# Mutating a minibinder against 8-oxo-dGTP diphosphatase

Our target was 8-oxo-dGTP diphosphatase from Gammaproteobacteria.

Target sequence: MKVVHVAVGVISRGTDIFITLRPDNVHQGGKWEFPGGKVEEGETLLEALSRELAEEVGIDVISTQPITIITHDYGDKIVKLDVHSVSEFTGEPHGKEGQLSKWINVHQLDASDFPEANVPIITALKQQ

Starting binder sequence: QGMPLAGLAFWLRLSLRDASRSARRIENGEAKSRSDIEEQVELIERNLAEAREAVARMRKVLAQ

The two are predicted to dock like this:
């Protein structure tokens, strides 16, 4: 069984969540997303999030806490989203790769503003 | 259905993003030594293989 392990960082400051706007075409408008990326061979979850968040949004992660794991199971392949909160960091999050970004209150998150694969993350956050 | 295709599309998009990042590191001179460039090319190859696999699985879902 092969696993694609993806680290997803929910950057928070109190009840505010930092989200980035995925560049999109004019036919669908932009979808928001959480920063993150694949956990590479030899990396821990924290190492992967630290690397990805420094590159994507310009912060230095201090620690993370697990939120949920979302699994897309295809039998002989699994895509696993390992979702962690990131509330201890240095630096000011920003779209370091040119993406738009904003802070939004967790209670104002709208699942329809996110790609379908990320909707379970929104559900988990709103149920905390 | 939407959820099976959405997960595959997410994996596909992430793989293409990583391949593009590696290509940009070579293009921008961030990977300079032969060893650094070879590492980026290997990452591109791996990510393209993953993207192809994701597409193949999407086609299998669509054939059902």
């Amino acid at each position: 069984m092969k696993v694609v392990h993806v680290a997803v960082g929910v950057i928070s400051r109190g009840t505010d969540i930092f989200i980035t706007l995925r560049p999109d075409n004019v036919h669908q408008g932009g979808k928001w997303e959480f920063p993150g990326g694949k956990v590479e061979e030899g990396e821990t979850l924290l190492e992967a999030l630290s690397r990805e968040l420094a590159e994507e949004v310009g912060i230095d992660v201090i620690s993370t806490q697990p939120i949920t794991i979302i699994t897309h199971d295809y039998g002989d392949k699994i895509v696993k989203l390992d979702v962690h909160s990131v509330s201890e960091f240095t630096g000011e999050p920003h779209g370091k790769e040119g993406q738009l970004s904003k802070w939004i209150n967790v209670h104002q998150l709208d699942a329809s503003d996110f790609p379908e694969a990320n909707v379970p993350i929104i559900t988990a956050l709103k149920q905390q | 259905q939407g959820m099976p295709l959405a997960g595959l599309a997410f994996w596909l998009r992430l793989s293409l993003r990583d391949a593009s990042r590696s290509a940009r590191r070579i293009e921008n001179g961030e990977a300079k030594s032969r060893s650094d460039i070879e590492e980026q090319v290997e990452l591109i190859e791996r990510n393209l293989a993953e993207a192809r696999e994701a597409v193949a699985r999407m086609r299998k879902v669509l054939a059902q």

Every structure and outcome here was predicted by a model, and none was measured in an experiment.

## G7N, R13A and E50L

With G7N, R13A and E50L, predicted binding weakened sharply against the reference, meaning the best design so far, which here was the starting binder.

In that design, G7 on the binder's first helix only grazed the target's H72, Y74 and A117. Binder R13 formed a salt bridge with target E33 while lying against the like-charged target R22, and E50, on the binder's second helix, paired with target K38. The variant could not be placed reliably on the target, so we had no new contacts to inspect. Losing those charge pairs may have hurt, but no single mutation could be blamed, and none was kept.

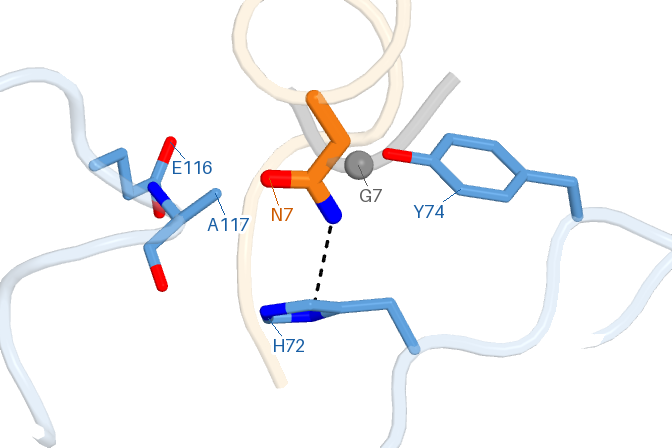
G7N beside target H72, Y74, E116 and A117, with the old residue in gray, the new side chain in orange and the target's residues in blue. The close-ups each come from a single predicted structure, whose polar contacts are dashed; the text counts only contacts that most of the models share.

## E50R

The binder was altered by E50R alone. Its predicted grip on the target was thereby loosened, and the reference stayed in place.

Consider the charges. The binder's glutamate had formed a salt bridge with target K38, and arginine put a positive group where that lysine had found a negative partner. Repulsion was a reasonable inference, although the variant gave no dependable pose in which to check it.

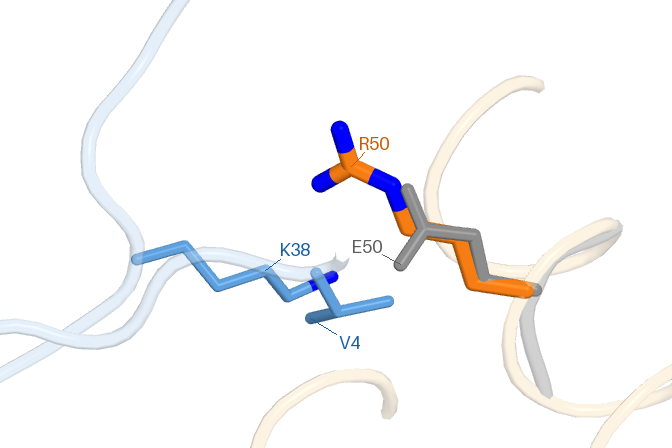
E50R near target V4 and K38, with the variant laid onto the reference's pose.

## A6I, R17G and E53D

In the presence of A6I, R17G and E53D, modelled binding appeared greatly diminished, and all three mutations were dropped.

The binder's small A6 had rested against target E116 and A117. Its R17 had hydrogen-bonded to the backbone of target G36 and formed salt bridges with target E52 and E56, while its E53 had paired with target K77. The variant's position was uncertain, and each mutation offered a possible cause. Isoleucine might have crowded a tight spot, glycine removed the arginine's side chain and tends to destabilize helices, and the shorter aspartate might have fallen short of the lysine.

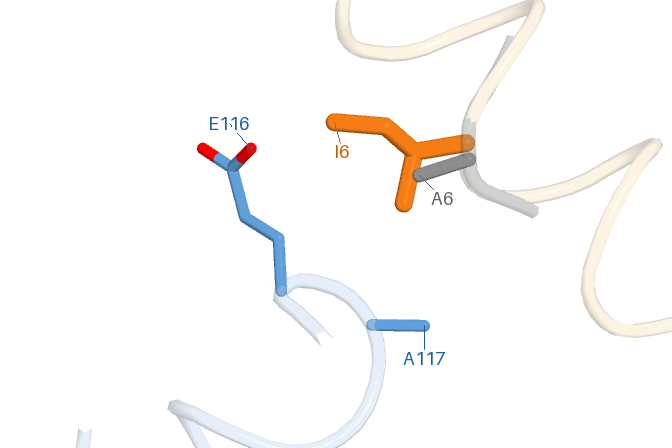
A6I beside target E116 and A117.

## R21F

In the R21F variant, predicted recognition of the target was far poorer than in the reference.

Here we had a mutation on its own. R21, on the binder's first helix, had reached into an acidic cluster, forming salt bridges with target E52, E55, E56 and E97. With phenylalanine, no convincing complex emerged. A neutral, oily ring cannot balance carboxylates, so the loss of positive charge probably mattered. The arginine stayed.

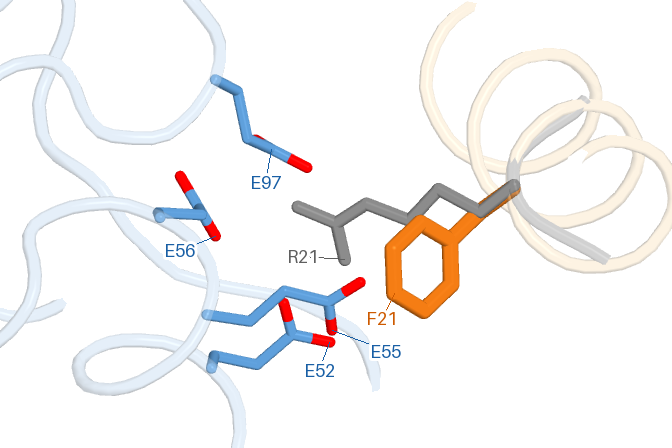
R21F among target E52, E55, E56 and E97, with the variant superimposed on the reference's pose.

## F10W

Checked in silico, F10W looked like a major downgrade and was discarded.

Binder F10 had nestled against the target's V6, L81 and A117, a hydrophobic patch well suited to a phenyl ring. Tryptophan is also aromatic, yet this variant found no reliable placement. Its larger, fused ring may simply have exceeded the available room.

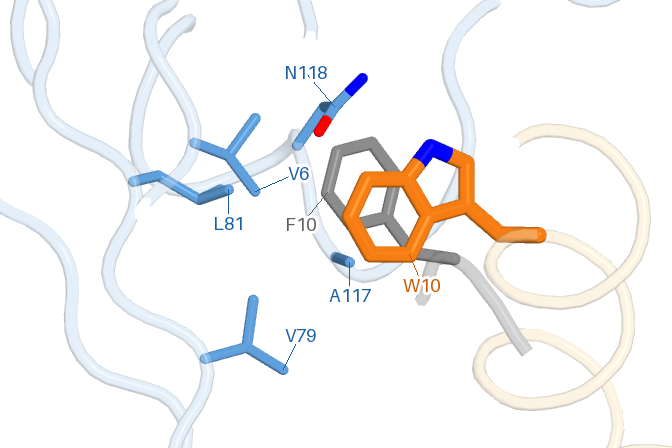
F10W with target V6, V79, L81, A117 and N118.

## P4E

When binding was assessed for P4E, the variant was predicted to bind more strongly than the reference.

Near the start of the binder's first helix, P4 had made a backbone hydrogen bond to target Y74. Glutamate preserved that bond and also lay against the tyrosine. No salt bridge appeared, so the benefit may have come from the longer side chain's packing more than from its charge. This variant became the reference.

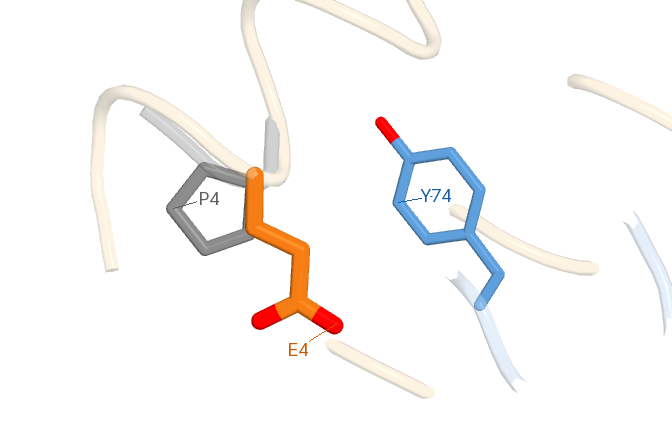
P4E next to target Y74.

## F10Y, R17Q and R57K

With F10Y, R17Q and R57K, computed binding fell steeply, and the reference was unchanged.

Binder F10 had contacted target V6 and L81, binder R17 had engaged target G36, E52 and E56, and binder R57 had paired with target D76 while leaning on target K77. No trustworthy pose showed what replaced these contacts. Glutamine's lack of charge beside the acidic cluster was a plausible problem, but its effect could not be separated from the others.

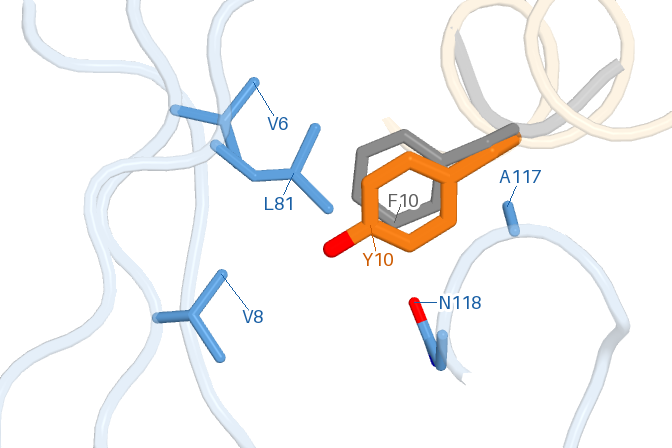
F10Y with target V6, V8, L81, A117 and N118.

## A63S

The binder was altered by A63S, and its predicted grip stayed about as it was.

Position 63 lay at the far end of the binder's second helix, where neither alanine nor serine made a lasting contact with the target. The added hydroxyl apparently had nothing to contribute, and it was not carried forward.

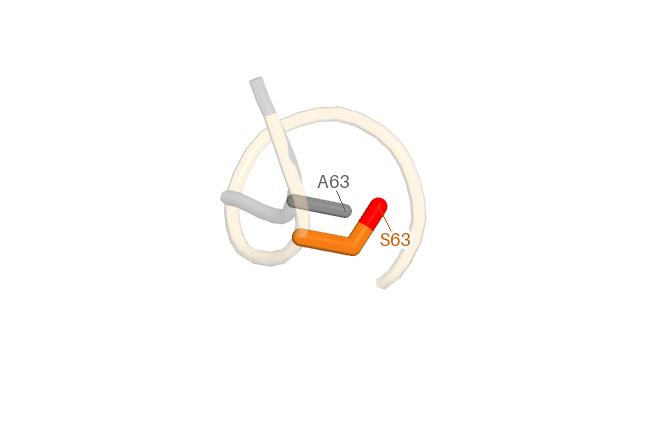
A63S, with no target residue near enough to be drawn.

## L8F, F10S and R13W

In the presence of L8F, F10S and R13W, binding appeared severely reduced in the prediction.

Binder L8 had lain against target Y74 and made a backbone hydrogen bond to it. Binder F10 had covered target V6 and L81, and binder R13 had paired with target E33, close to target R22. The variant had no well-defined position on the target. Serine may have left the hydrophobic patch uncovered, while the new rings added bulk and one replaced a charged partner. Any of these could have contributed, and the set was rejected.

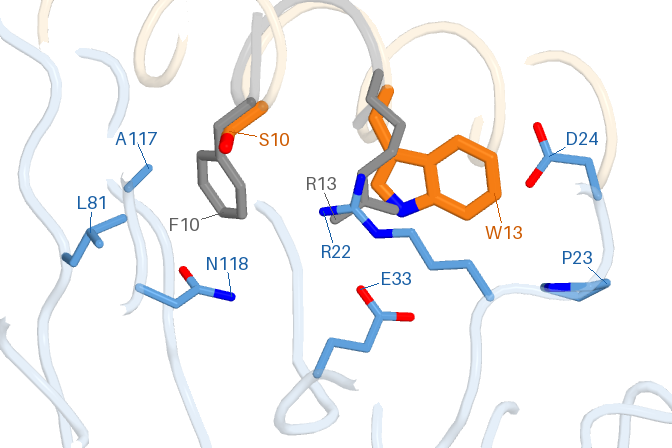
R13W and F10S with target R22, P23, D24, E33, L81, A117 and N118.

## E4F, F10L and R21Y

In the variant carrying E4F, F10L and R21Y, modelled recognition was much poorer than in the reference, which we therefore kept.

These mutations replaced the binder's glutamate beside target Y74, its ring against target V6 and L81, and its arginine in the target's acidic cluster. Again the complex could not be modelled with confidence. The outcome echoed R21F, which also put an aromatic ring in that arginine's place, although the other two mutations may have added to the damage.

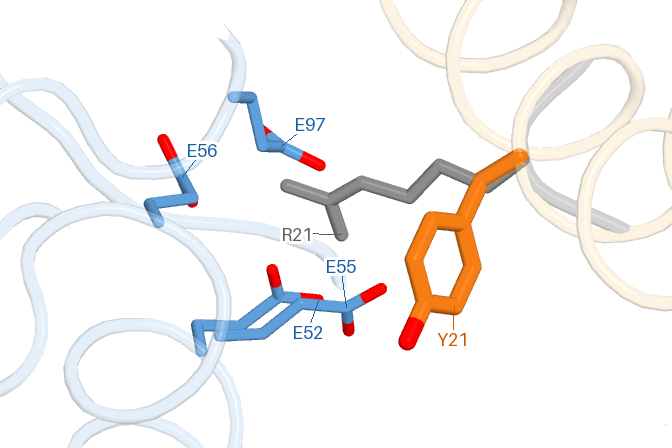
R21Y among target E52, E55, E56 and E97, with the variant overlaid on the reference's pose.

## G7I

Checked in silico, G7I looked like an upgrade.

With no side chain, binder G7 had only brushed target H72 and Y74. Isoleucine reached across to pack against target H72, V79 and A117, presumably filling a gap with nonpolar surface. Replacing glycine may also have steadied the helix. Elsewhere, binder M3 gained contact with target P120, while binder L8 lost its backbone hydrogen bond to target Y74 and binder W11 lost contact with target V79. On balance the trade was favorable, and G7I joined P4E in the reference.

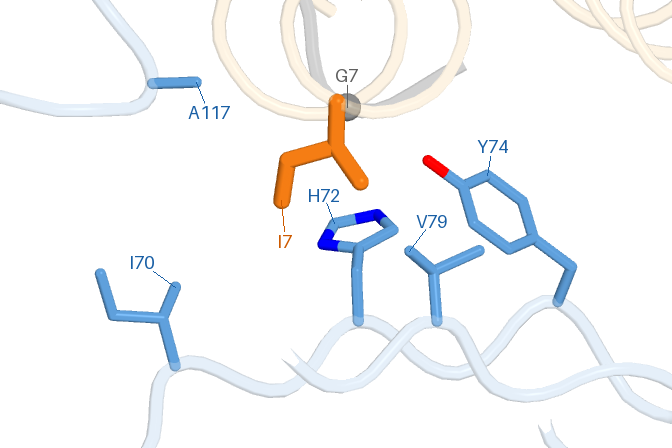
G7I with target I70, H72, Y74, V79 and A117.

## W11Y

Assessed for binding, the W11Y variant was predicted to hold the target less strongly than the reference.

Binder W11 had packed against target V4 and K77. Tyrosine kept those contacts and added a hydrogen bond to K77, and binder E53 gained packing against the same lysine. The contacts therefore did not explain the decline, a reminder that an extra hydrogen bond need not improve a design. Tryptophan was retained.

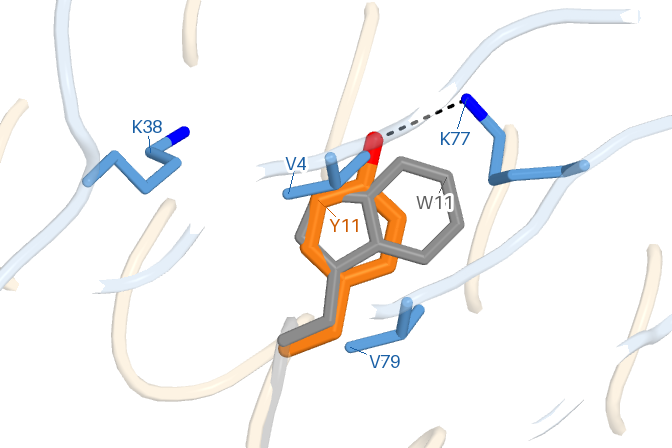
W11Y with target V4, K38, K77 and V79.

## G2S, A9E and M58I

With G2S, A9E and M58I, predicted binding improved greatly.

Binder G2 had scarcely reached target E116, whereas serine formed a hydrogen bond with it. Binder positions 9 and 58 made no persistent target contact before or after, so any contribution from them was probably indirect. The packing also shifted: binder I7 gained target I70 and T71, binder F10 gained target A117, and binder M3 lost target E116.

It would be tempting to credit the serine, but no variant tested it alone. All three mutations passed into the new reference.

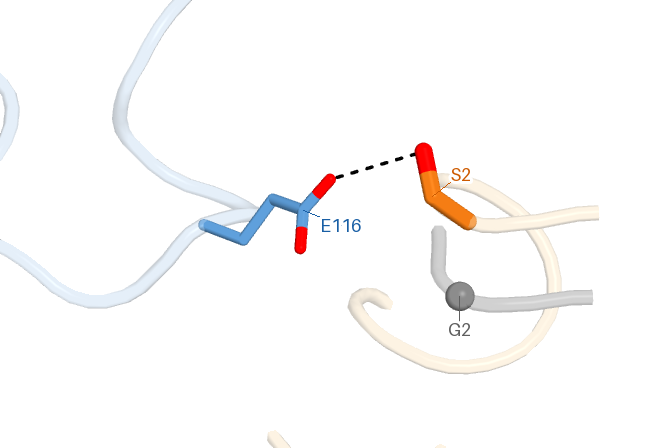
G2S beside target E116.

## I7Q

The binder was altered by I7Q, and its modelled grip was thereby loosened a great deal.

Binder I7 had fitted against target I70, T71, H72 and V79. Glutamine held on to H72 only, and binder W11 lost its contact with target V79, which had returned in the current reference. Because glutamine suits a helix well, this suggested that isoleucine's value lay largely in hydrophobic packing, beyond merely replacing glycine. Isoleucine stayed.

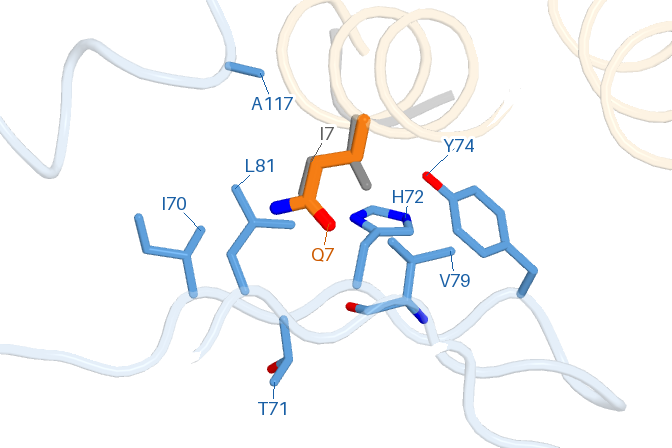
I7Q with target I70, T71, H72, Y74, V79, L81 and A117.

## A63S on the updated reference

In the presence of A63S, computed binding appeared essentially unaffected.

As before, neither residue at this end of the binder's second helix engaged the target steadily. The intervening mutations had evidently given the position no new role, and the reference kept its alanine.

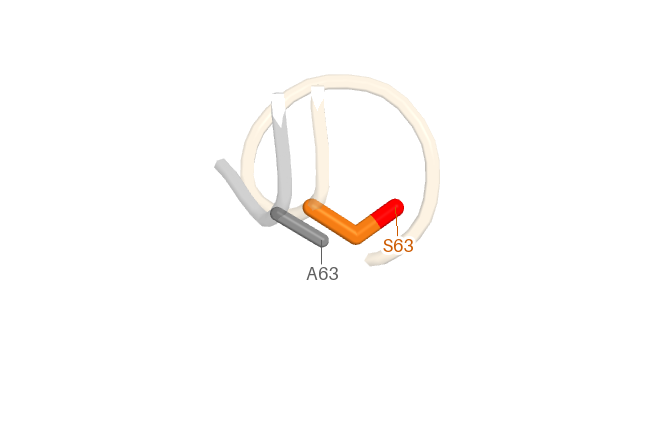
A63S, with no target residue within drawing distance.

## F10Y

In the F10Y variant, predicted recognition was about equal to that of the reference.

The binder's phenylalanine had touched target V6, L81 and A117, and tyrosine retained L81 and A117. The site thus seemed to tolerate an added hydroxyl on the same ring. This hinted that the earlier decline with F10Y, R17Q and R57K owed more to the other two mutations, though the reference had changed in between. Phenylalanine remained.

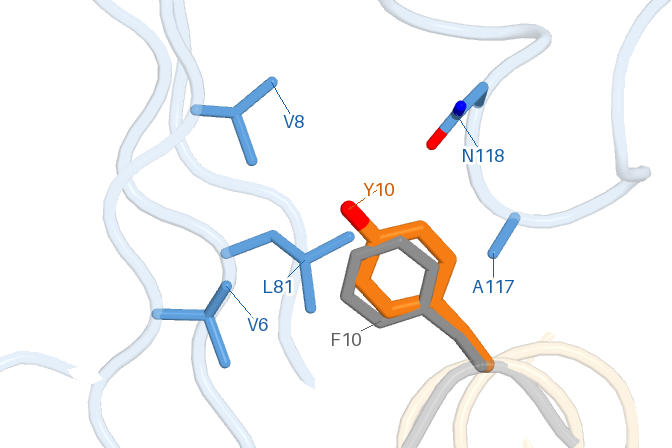
F10Y beside target V6, V8, L81, A117 and N118.

## A49I

Checked in silico, A49I looked like a wash.

On the binder's second helix, neither A49 nor its replacement made sustained contact with the target. Extra hydrophobic bulk presumably offered little without a target surface to meet, and the mutation was not adopted.

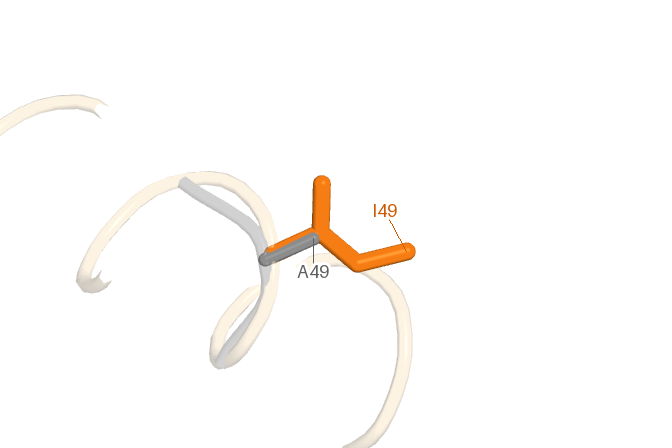
A49I, with no target residue close enough to appear.

## The best design

The best design was the reference established by G2S, A9E and M58I, which also carried P4E and G7I. It was predicted to bind far better than the starting binder, and its interface was modelled with confidence.

Final binder sequence: QSMELAILEFWLRLSLRDASRSARRIENGEAKSRSDIEEQVELIERNLAEAREAVARIRKVLAQ

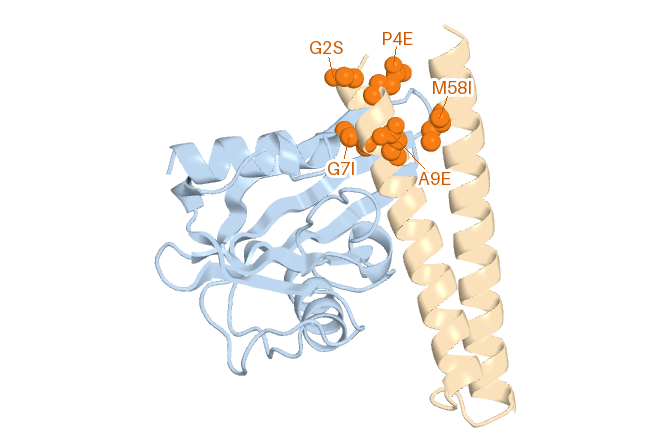
The whole final complex, with the target in pale blue, the binder in pale orange and the side chains that differ from the start as orange spheres.

## What the predictions favored

So what did this target want? First, the predictions favored well-fitted hydrophobic side chains along the binder's first helix. Position 7 did best with isoleucine, against target I70, T71, H72 and V79. Binder position 10 accepted phenylalanine or tyrosine beside target L81 and A117, and binder position 11 preferred tryptophan against target V4, K77 and V79. Near the binder's amino terminus, glutamate at position 4 was favored beside target Y74. Binder S2 hydrogen-bonded to target E116, though its benefit was seen only together with A9E and M58I.

Second, they favored complementary charges. Binder R17, R21, R24 and R25 faced the acidic region formed by target E52, E55, E56 and E97. On the second helix, binder E50, E53 and R57 paired with target K38, K77 and D76, respectively. Single mutations supported keeping binder R21 positive and binder E50 negative, while the case for the others rested on modelled contacts or combined mutations.

The predictions argued against an aromatic ring at binder position 21, a positive charge at 50, a polar amide at 7, tryptophan at 10 and the smaller tyrosine at 11. The mutations tried at binder positions 49 and 63, off the interface, made little predicted difference.